Design review of a minibinder against an archaeal DNA alkylation repair protein

The target was an archaeal DNA alkylation repair protein, and the sequence used may represent one domain of it.

Target sequence: MSQDPVDEALRRHLPSLPRPKSLPKRMELVYDGMGDRLAMRHHLDRYDELSGGPPARGLDDEVLRRMASYLLSLAEGRWRRLAKSIPALWKRGGREHRKLAGMLLANLPEEALGDQRWTVFSTLLQDDVGLAPIVDAAEEIRRATGDGPSEAWLLAMAAQAPLWHRYAAVIVMTGPPEDVGPAVHDMVASVDAPSRMFERLRERWLERHVDAGAA

The site was largely helical. It ran from a patch around target Lys84, Pro87 and Leu113, through a middle section containing Val120, Thr123 and Trp164, to an alanine-rich stretch from Ala152 to Gln160.

Starting binder, 69 residues: MAFYEGVDKKEFLSEFFKFAYFHKAFYSDDDIDIDEILSKVDKMTKKIYNSKDTEKDFEEFKEDWEKNL

The predicted pose of the binder on its target:
């Protein structure tokens, strides 16, 4: 018998793996079962406001990783079914759904996605994605795998269209600047910055490069 | 231009076609067959890489792909 409210909410609302299209609203019931563990919700609503998804609940990453682990446990033997839930969560939008989708994408076993995690991530990136969801998901993938995408991948993604050029640059900037060569640095530098937040991310990333090279 | 100094042309083409074919497959309601997608990627990569004018044929693919995005 568990006294933990996270485990209790998960067992209550997710006794088994639901269909992919049903998962987002089931998870909303789980999120709401956490009670008043949230910071002021209105401070968090800007995280993913472009998606039009549900209001942020402010659940911390450790709670969300426990929810991801539970889903991965439920999906044993049915990895493709859980993988189909990732775009469903992402399209539903909102802070928790996008963080959860990134955690699932990062931690699905190799038999589900092989080494195609970054390519699958790119399929989620549509015109409604702000910087924070991209940074969070990229950091989860790097945390789980230890590696960023290859230079060929980054340049191929950037070559698709201006939107993906911008997103490839954000993905690069979640990792060490010394891990990529001149072509990728030029790719990052050539983005027409869409916001002040992008400019600050790029400035900070370039400062890391200068400091590393100065050693 | 499509190709970058210091980047393997065949690898770049493979990743470009991977992006294109995964986008097409992953948003369908059909089951995703990763091996089938990668086989299509390999075939297109070889076709373009071994063509008489790789850069021209890639740019033609890219132009057509952009119209269908």
């Amino acid at each position: 018998m568990s006294q933990d409210p996270v485990d209790e909410a998960l067992r209550r609302h997710l006794p088994s793996l639901p269909r992919p299209k049903s998962l987002p609203k089931r998870m909303e019931l789980v999120y709401d079962g956490m009670g008043d563990r949230l910071a002021m919700r209105h401070h968090l609503d800007r995280y993913d406001e472009l998606s039009g998804g549900p209001p942020a609940r402010g659940l911390d990453d450790e709670v969300l990783r426990r929810m991801a682990s539970y889903l991965l446990s439920l999906a044993e033997g049915r990895w493709r079914r859980l993988a189909k839930s990732i775009p469903a969560l992402w399209k539903r939008g909102g802070r928790e759904h996008r963080k959860l989708a990134g955690m699932l994408l990062a931690n699905l076993p190799e038999e589900a996605l092989g080494d195609q995690r970054w390519t699958v991530f790119s399929t989620l990136l549509q015109d409604d994605v702000g910087l924070a969801p991209i940074v969070d998901a990229a950091e989860e993938i790097r945390r789980a795998t230890g590696d960023g995408p290859s230079e060929a991948w980054l340049l191929a993604m950037a070559a698709q269209a201006p939107l993906w050029h911008r997103y490839a640059a954000v993905i690069v900037m979640t990792g060490p600047p010394e891990d990529v060569g001149p072509a990728v640095h030029d790719m990052v530098a050539s983005v027409d910055a869409p916001s002040r937040m992008f400019e600050r991310l790029r400035e900070r990333w370039l400062e890391r490069h200068v400091d590393a090279g100065a050693a | 231009m499509a190709f970058y100094e210091g980047v393997d042309k065949k690898e770049f083409l493979s990743e470009f076609f991977k992006f294109a074919y995964f986008h097409k497959a992953f948003y369908s309601d059909d089951d995703i067959d990763i091996d089938e997608i990668l086989s299509k990627v390999d075939k297109m990569t070889k076709k373009i890489y071994n063509s008489k004018d790789t850069e021209k044929d890639f740019e033609e693919f890219k132009e057509d792909w952009e119209k269908n995005l």

The binder's first helix lay across the site, while the following loop reached target Lys84 and the third helix met target Ala159 and Gln160. All structures and changes in binding came from computation, and none was measured in the lab. Each variant was made from, and compared with, the best design up to that point, called the baseline.

1. The Lys18→Thr variant was predicted to bind the target far less tightly than the baseline. Lys18, in the binder's first helix, had only grazed target Gln116 and Thr119, and the variant could not be placed reliably on the target. Such light contact did not explain so large a loss, although β-branched threonine may have destabilized the helix. The edit was dropped.

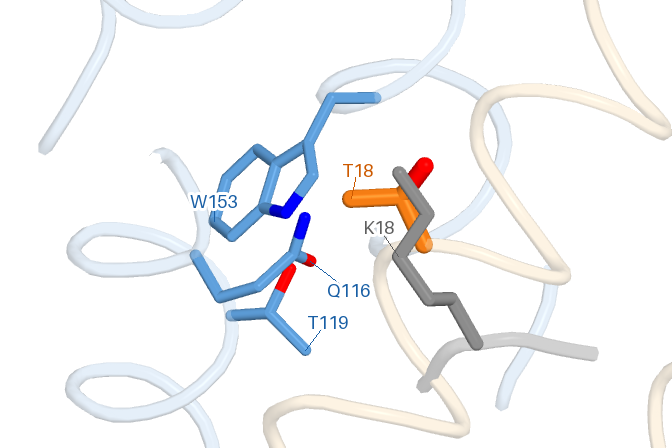
Lys18→Thr overlaid on the baseline pose, with the old side chain in gray, the new one in orange and target Gln116, Thr119 and Trp153 in blue. These views use one predicted model apiece and draw its polar contacts as dashes; the discussion ignores those that don't recur across predictions.

2. Introduced together, Tyr27→Arg, Ile32→Phe and Ile34→Val gave a greatly improved predicted affinity. In the binder's loop, Ile32 had rested against target Lys84 alone, whereas Phe32 lay against Arg80, Ala83, Lys84 and Leu113 and hydrogen-bonded to Arg80 through its backbone. Binder Asp33 also gained a salt bridge to that arginine. Val34, in the second helix, kept the contact with target Leu113, while Arg27 gave up the tyrosine's packing against target Lys91 and Gln126 and found no stable partner. The broad phenyl ring plausibly covered this patch better, but no edit was tested alone. All three were carried into the new baseline.

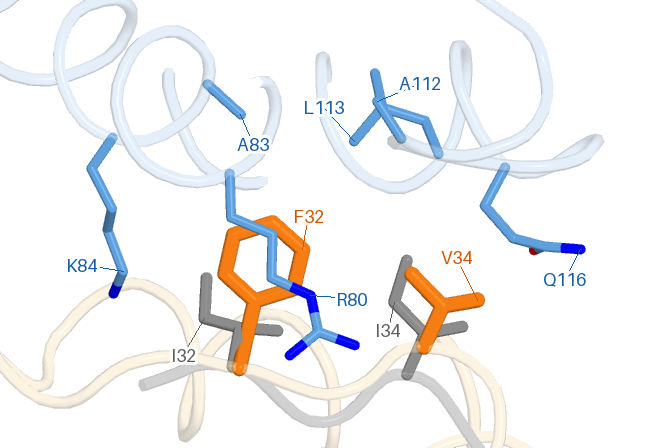
Ile32→Phe and Ile34→Val beside target Arg80, Ala83, Lys84 and Leu113.

3. Taken together, Phe16→Met, Phe22→Glu and Leu69→Ser appeared to disfavor modelled binding strongly. Binder Phe16 had covered target Ala156, Ala159 and Gln160, Phe22 had met target Gln116, Thr119 and Val120, and the terminal Leu69 had leaned on target Gln160 and Trp164. No dependable arrangement of the complex emerged. Putting a charge beside a valine and removing nonpolar surface elsewhere could both have been costly, and the baseline was kept.

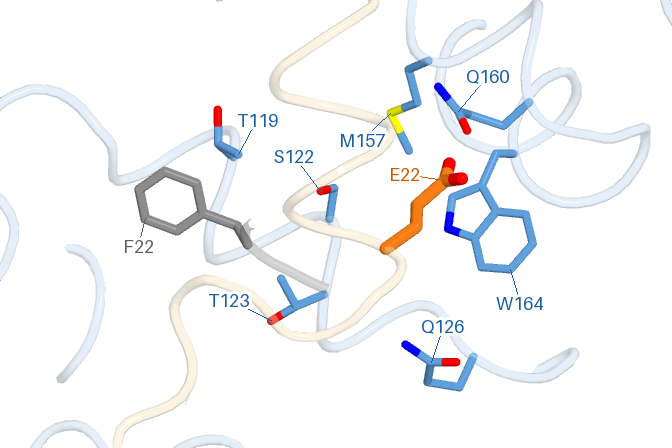
Phe22→Glu superposed on the baseline pose, with target Thr119, Ser122, Thr123 and Trp164.

4. The variant combining Glu5→Arg, Phe12→Leu and Lys18→Leu was expected to bind much less tightly than the baseline. Binder Glu5 had scarcely reached target Ala183, but Phe12 had lain over target Leu155, Ala156 and Ala159, and Lys18 against target Gln116. The variant's position on the target was uncertain, and it was discarded. Lys18 had again been replaced in a variant that fell sharply, this time by a good helix former, so the lysine itself may have mattered, though the other edits clouded that inference.

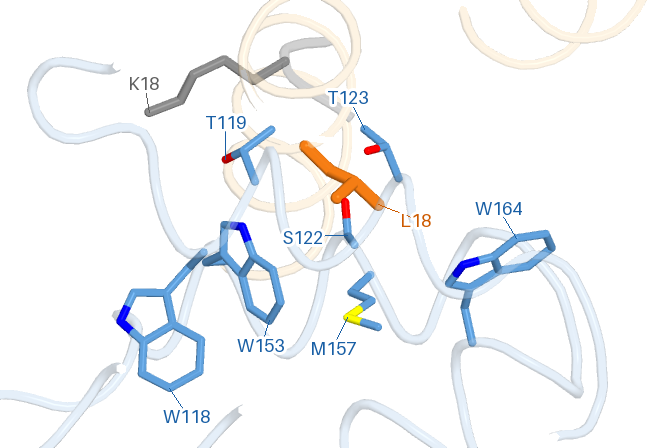
Lys18→Leu overlaid on the baseline pose, with target Trp118, Thr119, Ser122 and Trp153.

5. Introduced into the binder, Tyr4→Trp compromised the computed affinity. Tyr4, in the N-terminal loop, had rested on target Leu155, whereas tryptophan made no lasting contact. The larger ring may have been harder to seat there, and tyrosine was retained.

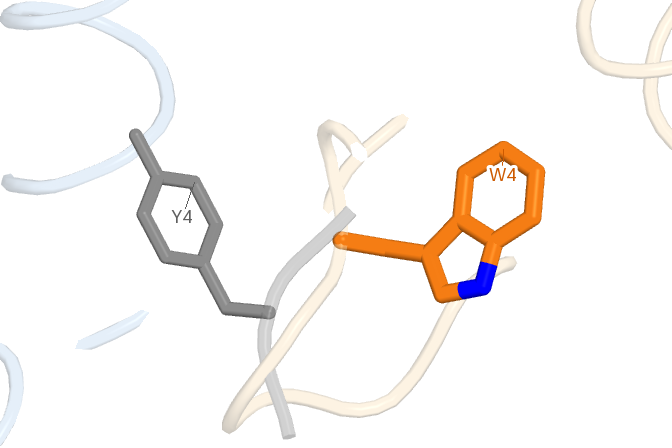
Tyr4→Trp, with the baseline binder superposed on the variant's pose and no target residue near enough to draw.

6. As a set, Asp30→Gln, Asp33→Gln and Leu69→Tyr appeared to disfavor predicted binding. Binder residue 30 kept its hydrogen bond to target Lys84, as suited a bond made by the backbone. Neutral Gln33, however, lost the salt bridge to target Arg80, and neighboring binder Phe32 came off target Leu113. Tyr69 only brushed target Gln160 and no longer met Trp164. Either region could have accounted for the decline, and none of the edits was kept.

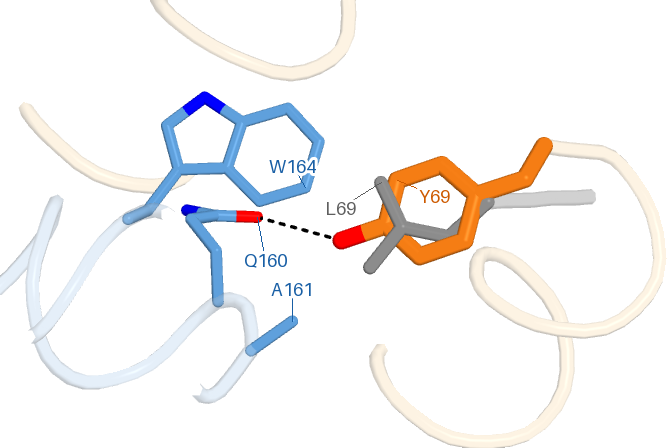
Leu69→Tyr with target Gln160, Ala161 and Trp164.

7. The Phe19→Asn, Phe32→Val and Leu69→Tyr variant was predicted to bind far more weakly than the baseline. Phe19, midway along the binder's first helix, had sat among target Ser122, Met157, Gln160 and Trp164, where asparagine offered only a hydrogen bond to Ser122. Val32 reached just target Lys84, and Tyr69 had no settled contact. Binder Phe16 and Lys62 also lost their contacts with target Ala159, as Trp65 did its hydrogen bond to target Gln160. The smaller side chains probably could not replace the aromatic packing, and the variant was set aside.

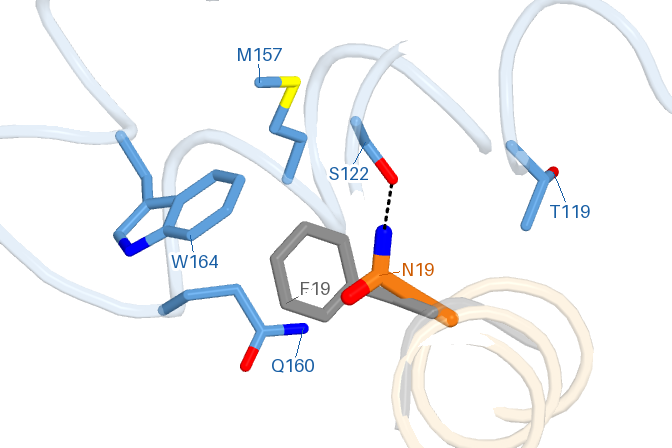
Phe19→Asn among target Thr119, Ser122, Met157, Gln160 and Trp164.

8. Together, Tyr4→Phe, Glu11→Asn and Phe12→Tyr gave a lower modelled affinity. Binder Phe4 still met target Leu155, but the shorter Asn11 nearly lost touch with target Ala152. Tyr12 stayed on target Leu155 and Ala156 while leaving Ala159, whose backbone also lost its hydrogen bond from binder Lys62. An added hydroxyl may have suited this nonpolar surface poorly, although its effect was not isolated. The baseline stood.

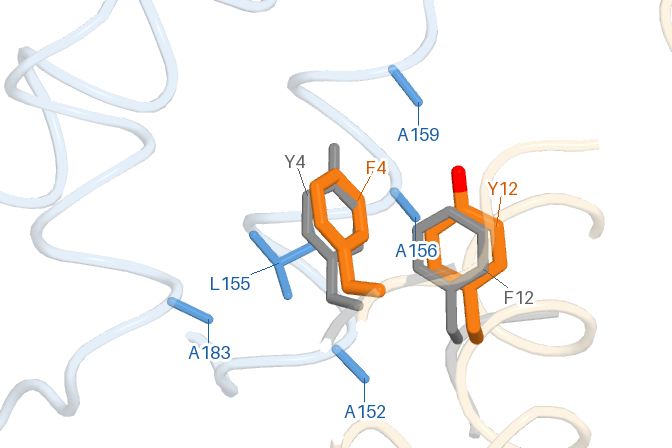
Phe12→Tyr and Tyr4→Phe near target Ala152, Leu155, Ala156 and Ala159.

9. In combination, Phe22→Leu, His23→Phe and Asp33→His appeared to disfavor computed binding heavily. Binder His23 had hydrogen-bonded to target Ser122 and Gln126 while lying against Thr123 and Trp164, and a phenyl ring could not supply such bonds. The other edits removed the ring over target Val120 and the negative charge paired with target Arg80. With no trustworthy structure of the complex, the cause remained open, and the edits were rejected.

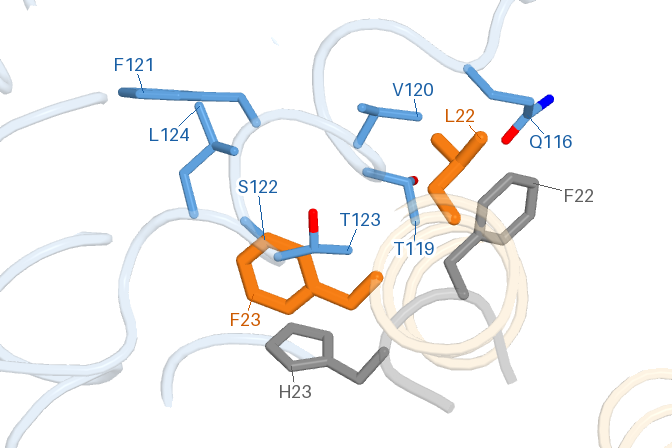
Phe22→Leu and His23→Phe laid over the baseline pose, with target Gln116, Thr119, Val120, Ser122 and Thr123.

10. The Leu69→Ala variant was expected to bind less tightly than the baseline. Alanine did not maintain the leucine's contacts with target Gln160 and Trp164, and binder Trp65 lost its hydrogen bond to Gln160, suggesting that leucine had helped seat the binder's C-terminal end. The salt bridge from binder Asp33 to target Arg80 also disappeared, for no evident reason. Leucine was kept.

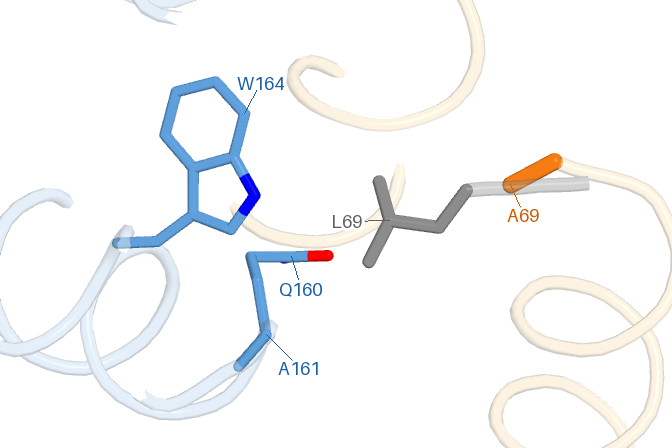
Leu69→Ala with target Gln160, Ala161 and Trp164.

11. Introduced at the same position, Leu69→Phe reduced the predicted affinity. Although large and hydrophobic, phenylalanine made no persistent contact where leucine had met target Gln160 and Trp164. Since smaller and larger replacements had both fallen short, leucine's particular shape seemed to matter. The baseline was unchanged.

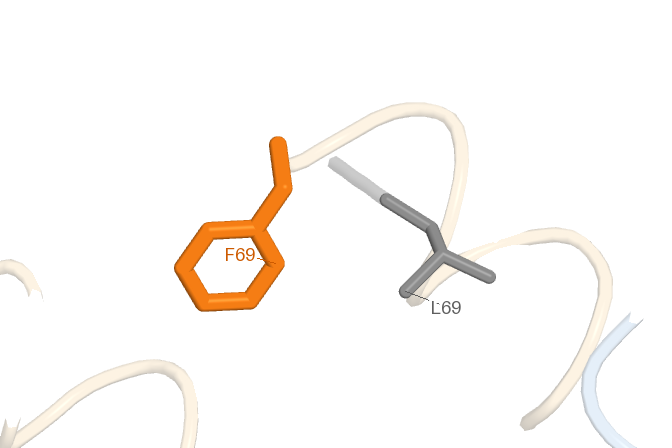
Leu69→Phe, with the baseline binder overlaid on the variant's pose and no target residue within drawing range.

12. Taken on its own, Lys62→Leu appeared to disfavor modelled binding strongly. From the binder's third helix, Lys62 had hydrogen-bonded to the backbone of target Ala159, which leucine, lacking a side-chain donor, merely skimmed. Binder Val7 also left target Ala152, and Phe32 left target Leu113. Losses so far apart suggested that the lysine had helped orient the whole binder, and it was retained.

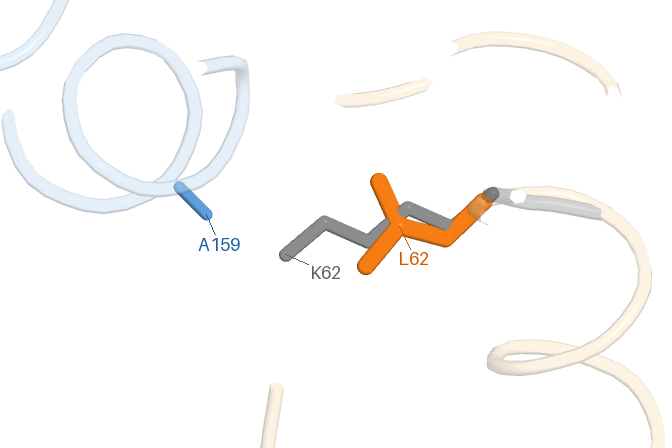
Lys62→Leu beside target Ala159.

13. The Phe26→Leu variant was predicted to bind more tightly than the baseline. Near the end of the binder's first helix, leucine kept the contacts with target Pro87 and Val120 and exchanged Thr123 for Ala83. Binder Phe12, Glu15 and Phe19 newly reached target Gln160, Ala156 and Thr123, respectively, while Tyr4 and Phe12 left target Leu155 and Val7 left target Ala152. The more compact side chain may have let the helix settle differently along the site. This variant became the baseline.

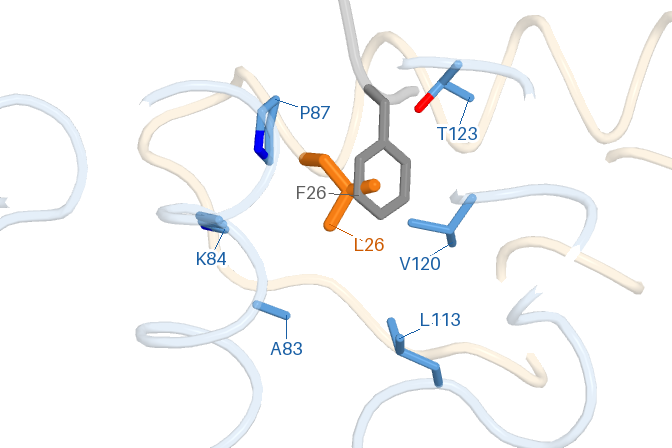
Phe26→Leu among target Ala83, Lys84, Pro87, Val120 and Thr123.

14. Introduced together, Tyr4→Asn, His23→Arg and Phe32→Ile severely compromised the computed affinity. Binder Asn4 reached target Leu155, and Arg23 kept the histidine's contact with target Thr123 while adding Trp164 and a hydrogen bond to Gln126. Ile32, however, held only target Lys84, losing Arg80 and Leu113. Several contacts gained in the previous variant also vanished, including that of binder Leu26 with target Ala83. The result was consistent with a need for the ring at binder position 32 without proving it, and the edits were dropped.

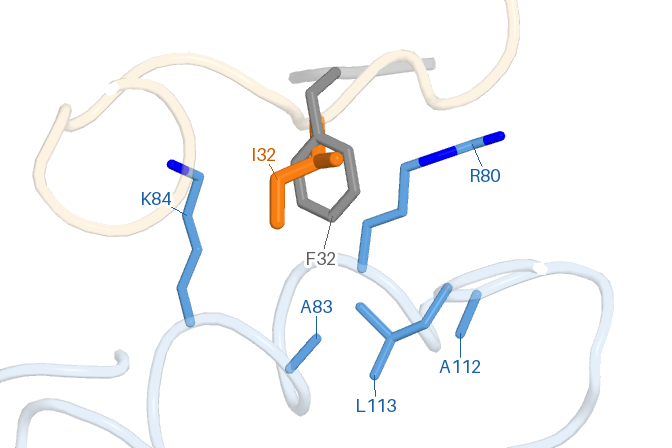
Phe32→Ile beside target Arg80, Ala83, Lys84 and Leu113.

15. Taken on its own, Phe12→Met appeared roughly neutral for predicted binding. Methionine covered target Ala156 and Ala159 as the ring had, though not Gln160, and binder Leu26 gained contact with target Lys84. A flexible nonpolar chain seemed an adequate substitute over these alanines, but it offered no clear gain and Phe12 stayed.

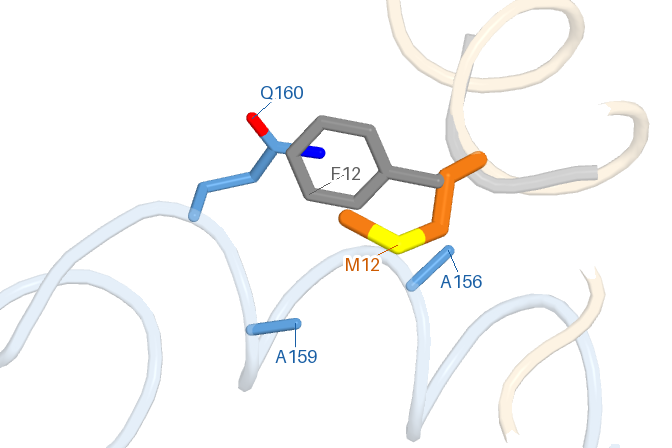
Phe12→Met with target Ala156, Ala159 and Gln160.

The best design overall was variant 13, which carried Phe26→Leu, Tyr27→Arg, Ile32→Phe and Ile34→Val. Its interface was modelled with confidence, and its predicted binding was far better than that of the starting binder.

Final sequence: MAFYEGVDKKEFLSEFFKFAYFHKALRSDDDFDVDEILSKVDKMTKKIYNSKDTEKDFEEFKEDWEKNL

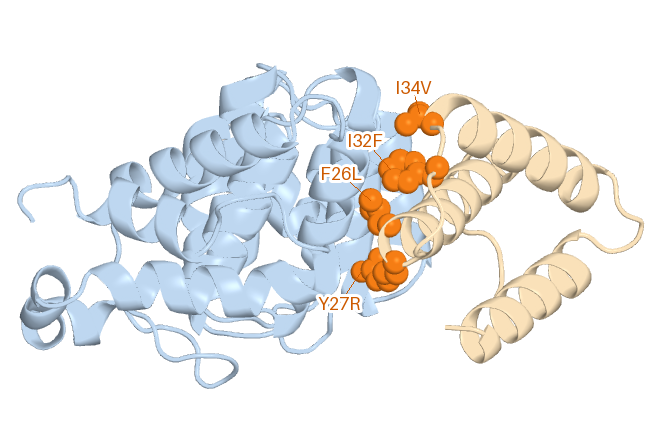
The whole final complex, with the target in pale blue, the binder in pale orange and the edited side chains Leu26, Arg27, Phe32 and Val34 as orange spheres.

Against this target, the predictions favored a largely nonpolar face on the binder's first helix. Position 12 accepted phenylalanine or methionine over target Ala156 and Ala159, and position 26 preferred leucine to phenylalanine beside target Pro87 and Val120. Between them, binder Phe16, Phe19, Phe22 and His23 covered the middle of the site. These were replaced only in combination with other edits, always unfavorably, so their individual requirements remained uncertain.

In the binder's loop, the favored arrangement was Phe32 against target Arg80, Lys84 and Leu113, with backbone hydrogen bonds to Lys84 and an aspartate paired with Arg80. Binder Asp31 supplied that charge in the final design, as Asp33 had earlier. The predictions also favored keeping binder Tyr4, Lys18, Lys62 and Leu69, each supported by single edits, even though none was a steady contact in the final interface. They weighed against treating such peripheral residues as free to change and, less conclusively, against trading the interface's aromatic rings for polar or β-branched side chains.